# Refining an Antibody Fv Against Methionine–tRNA Ligase

The target, from methionine–tRNA ligase: MADPISYDDFAKIELRIAKVLEARPHPNADKLLLLQVDVGDQQKQIVAGIKQHYAPENLIGKSIVIVNNLEPAMLRGEASNGMLLAASSGDQVVLLTPDDPTCLPGSKVK

The starting antibody Fv: VH: EVQLVESGGGLVQPGGSLRLSCAASGFTSGRQQTHWVRQAPGKGLEWVAYIFSGYFVTDYADSVKGRFTISADTSKNTAYLQMNSLRAEDTAVYYCAREVQIKIGKEYIYKFYWGQGTLVTVSS VL: DIQMTQSPSSLSASVGDRVTITCRASQDISEELAWYQQKPGKAPKLLIYSADILNSGVPSRFSGSGSGTDFTLTISSLQPEDFATYYCQQDYSLQLTFGQGTKVEIK

Co-folded model of the target and the binder:
């Protein structure tokens, strides 16, 4: 499948637990959501392609895993300062969450 | 150097299938927003589909919805267009195009790179 | 969908002429507009992106302007290699749309 990567390449990725504070439809892309997330030391917007799999109201308060140091992007007029991680399982897109609900926003993921 | 190379075009009868490939090289971004755009002989450009693979999103023009499927293999830096139930009106040169985010100073701008195209002919 | 209307659909001009092509969007697309040149049998070639940014390697006689709904491509002094079809394209939405094209022909 994919070629191996070095540990140094993996170590460049800052993975964090984030808590969803707000979720709303993207105004210009009908399959995208805008998420405001708490990463512990800051709050930031990320754009996510999970609208067809999660109702926005069911995302509030959910803990997710994000790539926190992704280069900023403007996605059809909305800023995205990170990217959530999800698994594709059959036809479903499934969010990754911490097993223990006491995991704090901003917790490092290694 | 950035390159996109389409392949898989050819002659096929109505009702048949083809699979197009769009192989990318020289791109540094991990975000893959790849589009297929087609041009019928003597006609203008028509958007067909996109895949936004980092965001689990695809979409299609109404004229191909249900018949065409776009996918990507990020390990091969390649996007695919599976075309089923082909019709005469699907005859066109098919281009892939990829949006690239470019950093200029502290700002980001976006432009599309295009492949050379691959001809699909649907004829009895 | 965002509809893009180009004008004119064709024009005849001589070498040295100033050529202006317009593109109107059905809604405000900010500056998210590109211009392409296409010659027969070739892929579209990007000229201008973000409404007014000249792509690398494109001659300075090409320029773009506009924002919102009204956009213009100008060729200040037409050259023999500029006879082609020109397209505008919005990328404000994920579903790209193109103008119908403007064919620039030798007079």
């Amino acid at each position: 499948m994919a070629d191996p990567i070095s540990y140094d390449d993996f170590a460049k990725i800052e993975l964090r637990i984030a808590k969803v504070l707000e979720a709303r439809p993207h105004p210009n892309a009908d399959k995208l959501l805008l998420l405001q997330v708490d990463v512990g030391d800051q709050q930031k917007q990320i754009v996510a392609g999970i609208k067809q799999h999660y109702a926005p109201e069911n995302l509030i308060g959910k803990s997710i895993v994000i790539v926190n140091n992704l280069e900023p992007a403007m996605l059809r007029g909305e800023a995205s300062n990170g990217m959530l991680l999800a698994a594709s399982s059959g036809d479903q897109v499934v969010l990754l969450t911490p097993d223990d609900p006491t995991c704090l926003p901003g917790s490092k993921v290694k | 150097e950035v390159q996109l190379v389409e392949s898989g075009g050819g002659l096929v009868q109505p009702g048949g299938s083809l699979r197009l490939s769009c192989a990318a090289s020289g791109f540094t971004s991990g975000r893959q927003q790849t589009h297929w755009v087609r041009q019928a002989p003597g006609k203008g450009l028509e958007w067909v589909a996109y895949i936004f693979s980092g965001y689990f999103v695809t979409d299609y023009a109404d004229s191909v919805k249900g018949r065409f499927t776009i996918s990507a293999d990020t390990s091969k830096n390649t996007a695919y267009l599976q075309m089923n139930s082909l019709r005469a009106e699907d005859t066109a040169v098919y281009y892939c195009a990829r949006e690239v985010q470019i950093k200029i100073g502290k700002e980001y701008i976006y432009k599309f790179y295009w492949g050379q195209g691959t001809l699909v002919t649907v004829s009895s | 969908d965002i509809q893009m209307t180009q004008s004119p659909s064709s024009l005849s001009a001589s070498v040295g002429d100033r050529v202006t092509i317009t593109c109107r969007a059905s809604q405000d697309i900010s500056e998210e507009l590109a211009w392409y040149q296409q010659k027969p049998g070739k892929a579209p070639k990007l000229l201008i992106y973000s409404a007014d940014i000249l792509n690398s390697g494109v001659p300075s006689r090409f320029s773009g302007s506009g924002s919102g709904t009204d956009f213009t491509l100008t060729i200040s002094s037409l050259q023999p290699e500029d006879f082609a079809t020109y397209y505008c394209q919005q990328d404000y939405s994920l579903q790209l749309t193109f103008g119908q094209g403007t064919k620039v022909e030798i007079k």

Numbering runs sequentially along each chain. Antibody residues carry a VH or VL label; unlabelled residues belong to the target.

The site combined loops bearing Asn28 to Leu32, Gly49 and Arg76 with strands presenting hydrophobic residues such as Met74, Leu75 and Val93. In the starting design, salt bridges joined VH Asp59 to Lys31 and VH Glu99 to Arg76. All structures and effects on binding described here were computed, not measured in a laboratory.

## Step 1. VH valine 57 to histidine

VH Val57, in CDR-H2, lay against Lys31, Leu32 and Gly49. After its change to histidine, predicted binding was far worse than that of the starting design. The antibody could no longer be placed reliably, so its contacts were unknown. A larger, polar ring probably fitted poorly where the compact valine had sat. Valine stayed.

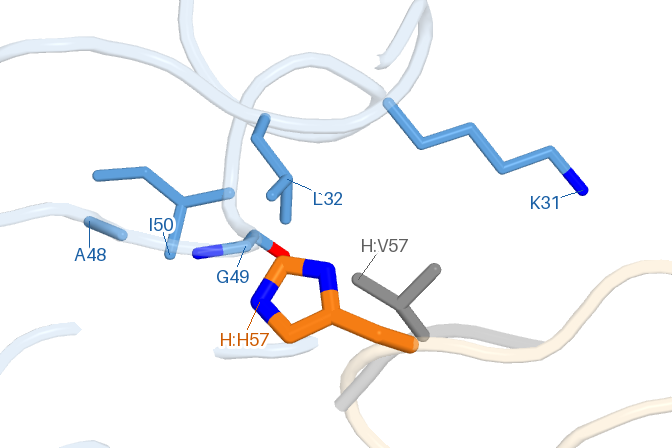
VH valine 57 (gray) to histidine (orange), overlaid on the earlier pose, with target Lys31, Leu32 and Gly49 in blue. In every panel, a dashed line is a polar contact in that particular model; a bond that most other predictions lack is treated as absent in the text.

## Step 2. VH glutamine 33 to isoleucine and VL tyrosine 92 to leucine

VH Gln33 hydrogen-bonded to Arg76, while VL Tyr92 rested on Asn28 and hydrogen-bonded to it. With isoleucine and leucine in their respective places, predicted binding improved.

VH Ile33 only grazed Arg76. VL Leu92 still met Asn28, and its backbone gained a hydrogen bond to Arg76 as VL Ser93 lost one. VL Leu94 also lost contact with Leu32. The original side-chain hydrogen bonds thus appeared dispensable, although neither change could be credited alone. Both were carried forward.

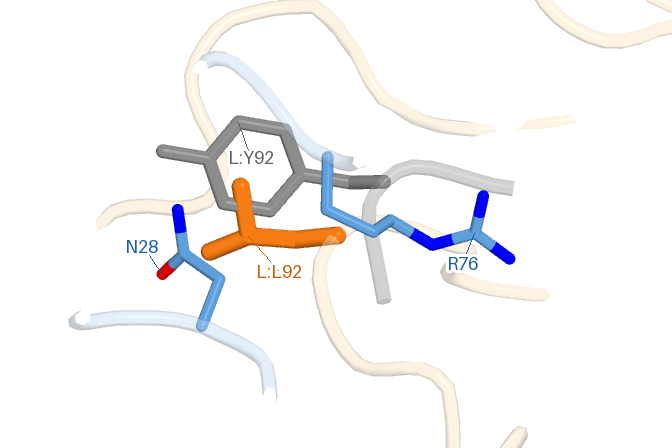
VL tyrosine 92 to leucine, beside Asn28 and Arg76.

## Step 3. VH glutamine 101 to proline

In CDR-H3, VH Gln101 contacted Ala73 and hydrogen-bonded to the Met74 backbone. Swapped into the best design so far, proline impaired modelled binding.

Proline, which cannot donate a hydrogen bond, scarcely reached Met74. VH Tyr110 traded its bond to the Met74 backbone for one to that of Gly77, and VL Leu92 left Asn28. A looser hold on the Met74 strand probably explained the loss, and glutamine was retained.

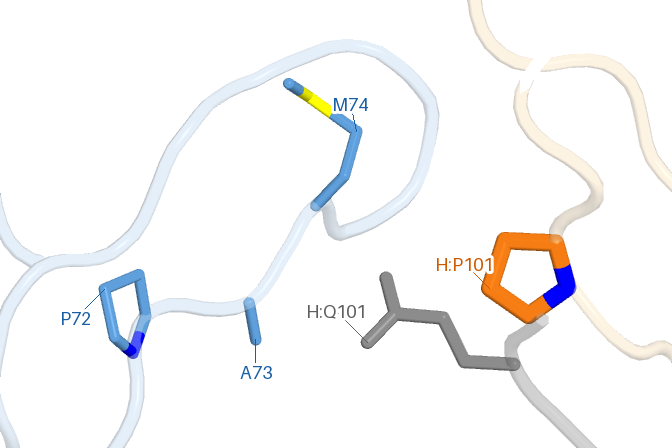
VH glutamine 101 to proline, near Ala73 and Met74.

## Step 4. VH phenylalanine 52 to tyrosine

VH Phe52 sat against Leu32 and Leu75. Introduced here, tyrosine was a setback for predicted binding and was not kept.

The new ring held only Leu75. VH Tyr55 lost Leu75 and Met83, and VH Arg31 lost its hydrogen bond to the Glu71 backbone. The added hydroxyl may have suited this hydrophobic spot poorly and displaced neighboring residues.

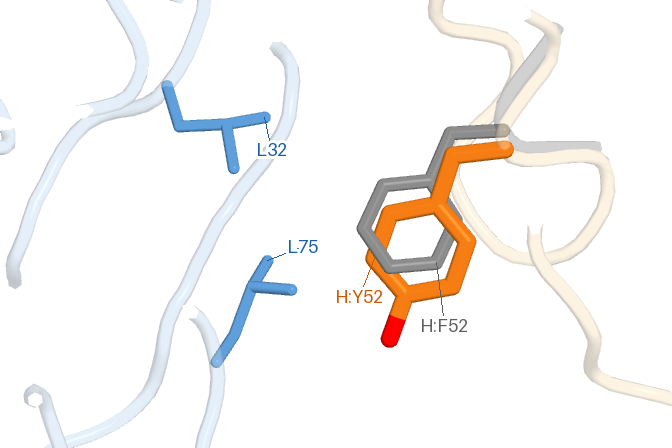
VH phenylalanine 52 to tyrosine, with Leu32 and Leu75.

## Step 5. VH valine 57 to serine and VL leucine 94 to glutamate

VH Val57 touched Lys31 and Gly49, and VL Leu94 touched Ala29 and Arg76. Changing them to serine and glutamate, respectively, greatly destabilized the modelled complex.

No reliable binding arrangement emerged. Both changes replaced nonpolar packing surfaces with polar groups, which are costly to bury, and either or both could have been responsible. Neither was adopted.

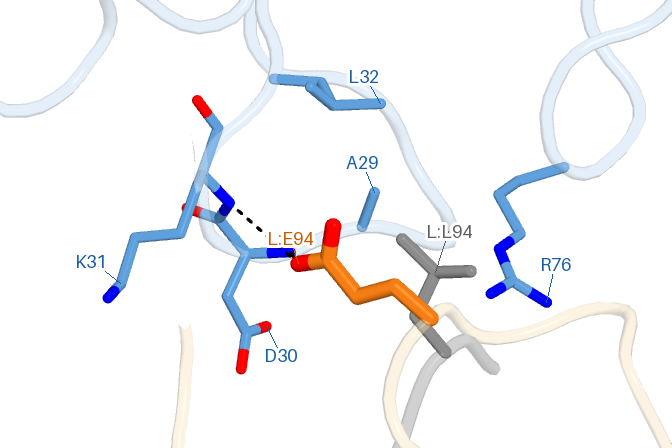
VL leucine 94 to glutamate, with Ala29, Asp30 and Arg76.

## Step 6. VH tyrosine 108 to asparagine

VH Tyr108 leaned on Met74. After the change to asparagine, computed binding was worse than that of the best design so far. The short amide hardly met Met74. Aromatic rings pack well against methionine, and removing that surface was the likely cost. Tyrosine remained.

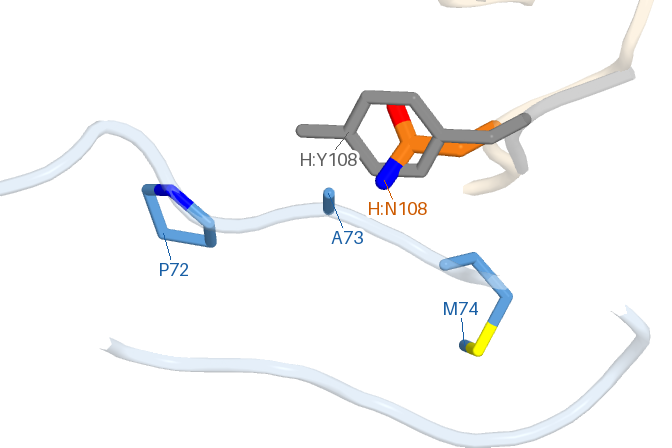
VH tyrosine 108 to asparagine, near Pro72, Ala73 and Met74.

## Step 7. VH arginine 31 to leucine

In CDR-H1, VH Arg31 lay along Leu70 and Ala73 and hydrogen-bonded to the Glu71 backbone. With leucine, predicted binding held steady.

Leucine settled against Met83 instead, while VH Phe56 lost Ala86. The new hydrophobic contact may have offset the losses, but arginine was kept.

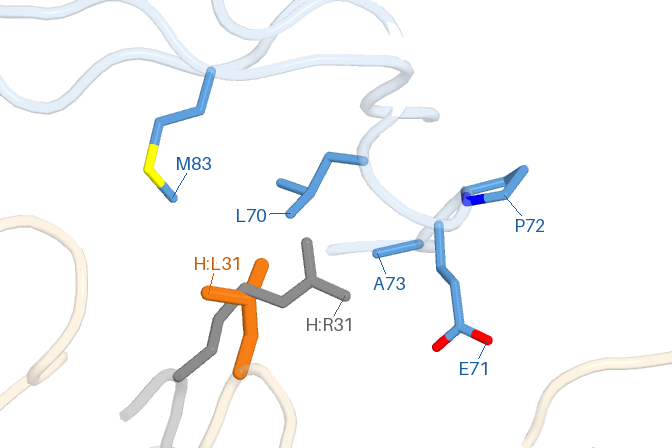
VH arginine 31 to leucine, with Leu70, Glu71, Ala73 and Met83.

## Step 8. VH glycine 54 to valine

VH Gly54 made only glancing contact with Met83. Swapped into the best design so far, valine did not appreciably alter modelled binding.

Valine packed against Met83, and VH Tyr55 gained Leu32 and Ala48. These additions did not explain the neutral result; perhaps replacing the flexible glycine strained the loop. Glycine stayed.

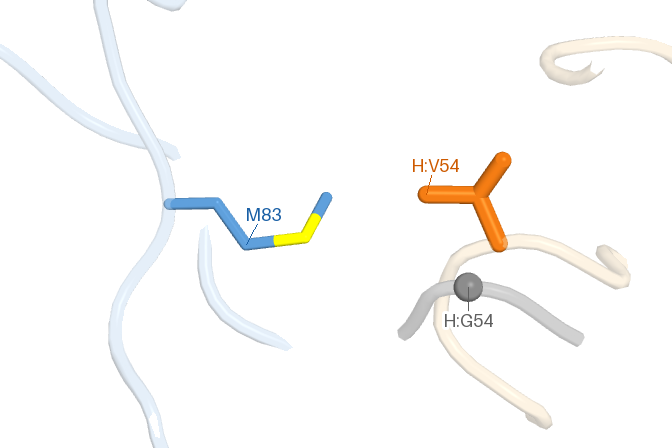
VH glycine 54 to valine, beside Met83.

## Step 9. VH phenylalanine 56 to valine

VH Phe56 covered Ala86 and Val93. Introduced at this position, valine was a setback for computed binding.

It made no consistent target contact, while VH Arg31 lost Leu70 and VH Tyr55 lost Leu75. Although hydrophobic, valine was probably too short to reach the patch. Phenylalanine was retained.

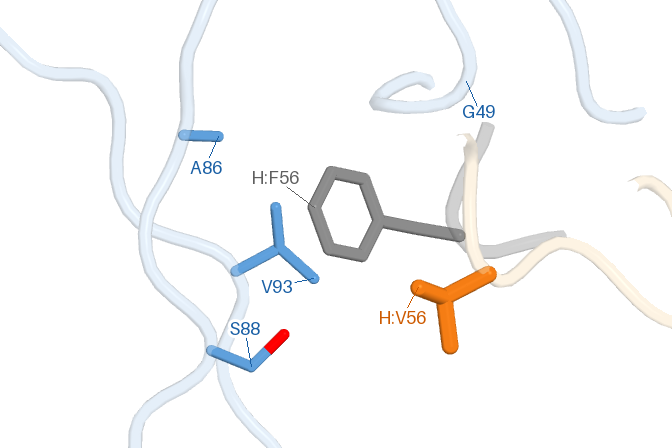
VH phenylalanine 56 to valine, with Ala86 and Val93.

## Step 10. VL leucine 94 to phenylalanine

VL Leu94, in CDR-L3, rested on Ala29 and Arg76. The change to phenylalanine stabilized the predicted complex.

The ring preserved both contacts and reached Leu32, while VH Tyr110 gained a hydrogen bond to the Leu75 backbone. A broader nonpolar side chain probably filled the space between the target loops more completely. This variant became the best design so far.

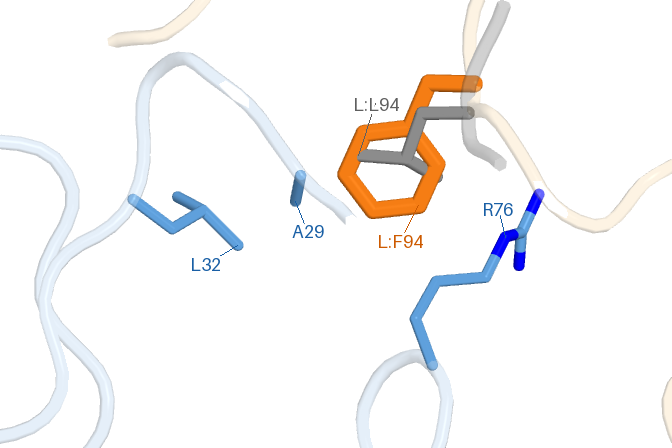
VL leucine 94 to phenylalanine, among Ala29, Leu32 and Arg76.

## Step 11. VH tyrosine 55 to leucine

VH Tyr55 pressed against Leu75 and Met83. After its change to leucine, predicted binding was worse than that of the best design so far.

Leucine merely brushed Leu32, Val47, Gly49 and Leu75, and VH Tyr110 lost its bond to the Leu75 backbone. This hydrophobic surface seemed to need the reach and breadth of a ring, and tyrosine stayed.

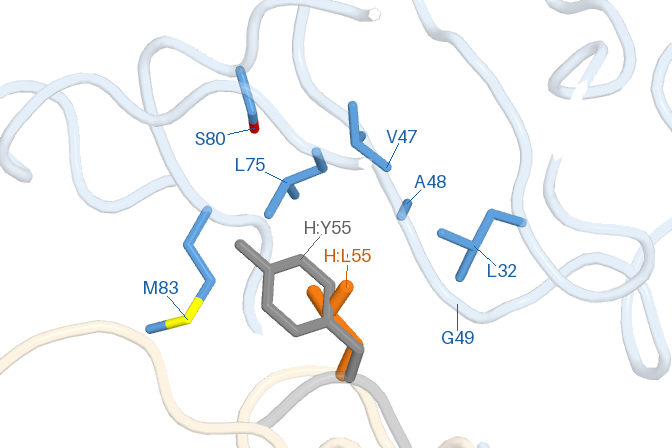
VH tyrosine 55 to leucine, with Val47, Leu75 and Met83.

## Step 12. VH tyrosine 108 to tryptophan

VH Tyr108 still lay against Met74. With tryptophan, modelled binding held steady.

The larger ring kept Met74 and added Pro72, but VH Tyr110 lost its bond to the Leu75 backbone. Together with step 6, this suggested that an aromatic face mattered here, whereas extra size added little. Tyrosine was kept.

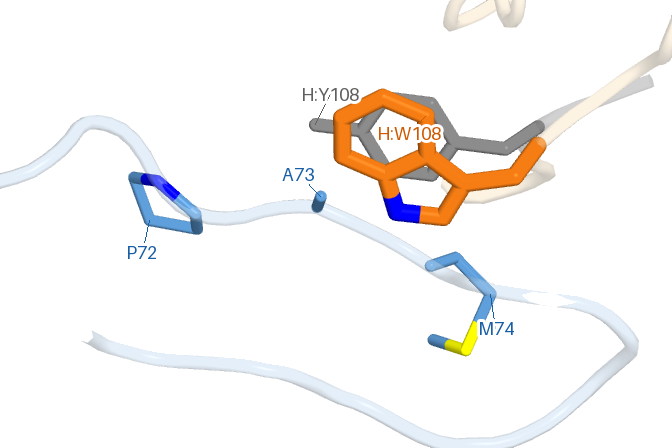
VH tyrosine 108 to tryptophan, beside Pro72 and Met74.

## Step 13. VH tyrosine 55 to leucine and VH tyrosine 110 to leucine

VH Tyr55 contacted Leu75 and Met83, while VH Tyr110 hydrogen-bonded to the backbone of Met74, Leu75 and Arg76. Swapped in together, the two leucines impaired predicted binding.

VH Leu55 again made only marginal contacts, and VH Leu110, lacking a hydroxyl, just skimmed Arg76. VH Arg31 also lost Leu70 and its bond to Glu71. Because VH Leu55 had been unfavorable alone, the separate cost of VH Leu110 remained uncertain. Both tyrosines were retained.

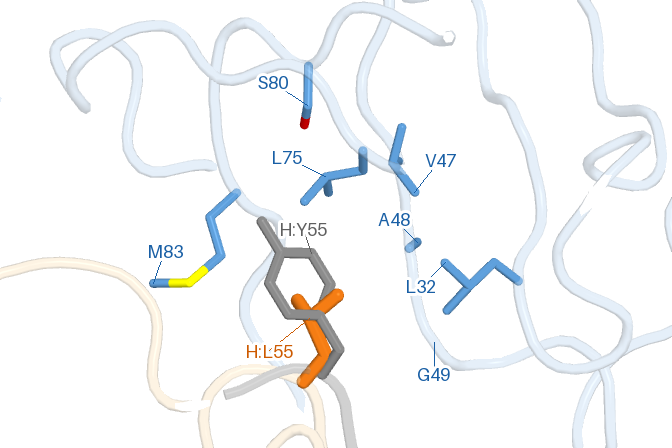
VH tyrosine 55 to leucine, near Leu32, Leu75 and Met83.

## Step 14. VL serine 93 to threonine

VL Ser93 lay at the fringe of Asn28 and Arg76. Introduced here, threonine was an improvement for predicted binding and was carried forward.

Its own contacts remained faint, but VH Val57 regained Leu32 and VL Gln95 formed a hydrogen bond to Asp30. The benefit was probably indirect, perhaps because the β-branched side chain adjusted the shape of CDR-L3.

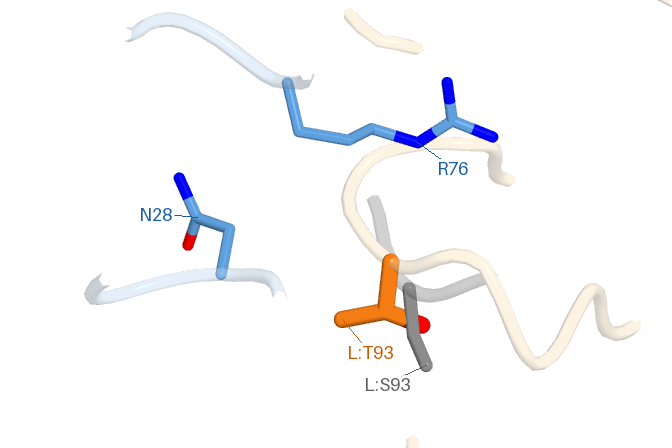
VL serine 93 to threonine, near Asn28 and Arg76.

## The final design and the target's preferences

The best design overall combined VH Ile33 with VL Leu92, VL Thr93 and VL Phe94. Its predicted binding was far better than at the start, and its interface was modelled with confidence.

Its sequence: VH: EVQLVESGGGLVQPGGSLRLSCAASGFTSGRQITHWVRQAPGKGLEWVAYIFSGYFVTDYADSVKGRFTISADTSKNTAYLQMNSLRAEDTAVYYCAREVQIKIGKEYIYKFYWGQGTLVTVSS VL: DIQMTQSPSSLSASVGDRVTITCRASQDISEELAWYQQKPGKAPKLLIYSADILNSGVPSRFSGSGSGTDFTLTISSLQPEDFATYYCQQDLTFQLTFGQGTKVEIK

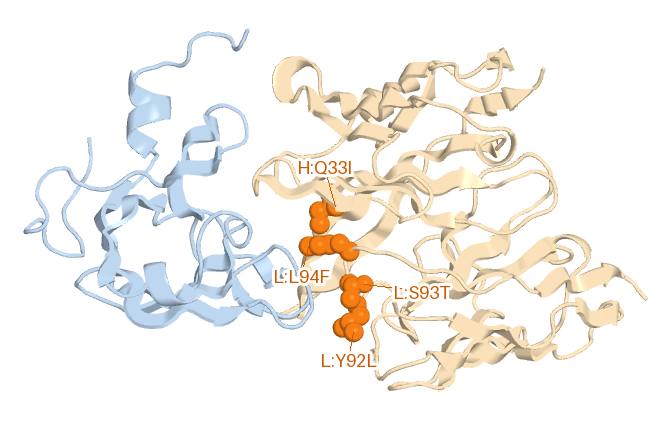
The final complex, with the target pale blue, the antibody pale orange and the changed side chains as orange spheres.

The predictions favored aromatic rings on the target's hydrophobic strands: VH Phe52 on Leu75, VH Tyr55 on Val47, Leu75 and Met83, VH Phe56 on Ala86 and Val93, and tyrosine or tryptophan at VH 108 on Met74. Against the loops, they favored compact valine at VH 57 and phenylalanine at VL 94, supported by VL Thr93 and by the jointly tested VH Ile33 and VL Leu92.

Polar contacts complemented this packing. VH Gln101 and VH Tyr110 hydrogen-bonded to the backbone around Met74, and the salt bridges from VH Asp59 to Lys31 and VH Glu99 to Arg76 persisted, though neither bridge was tested.

The predictions argued against shrinking the rings at VH 55, 56 or 108, adding a hydroxyl at VH 52, or placing proline at VH 101. They most strongly disfavored histidine at VH 57, and serine there combined with glutamate at VL 94.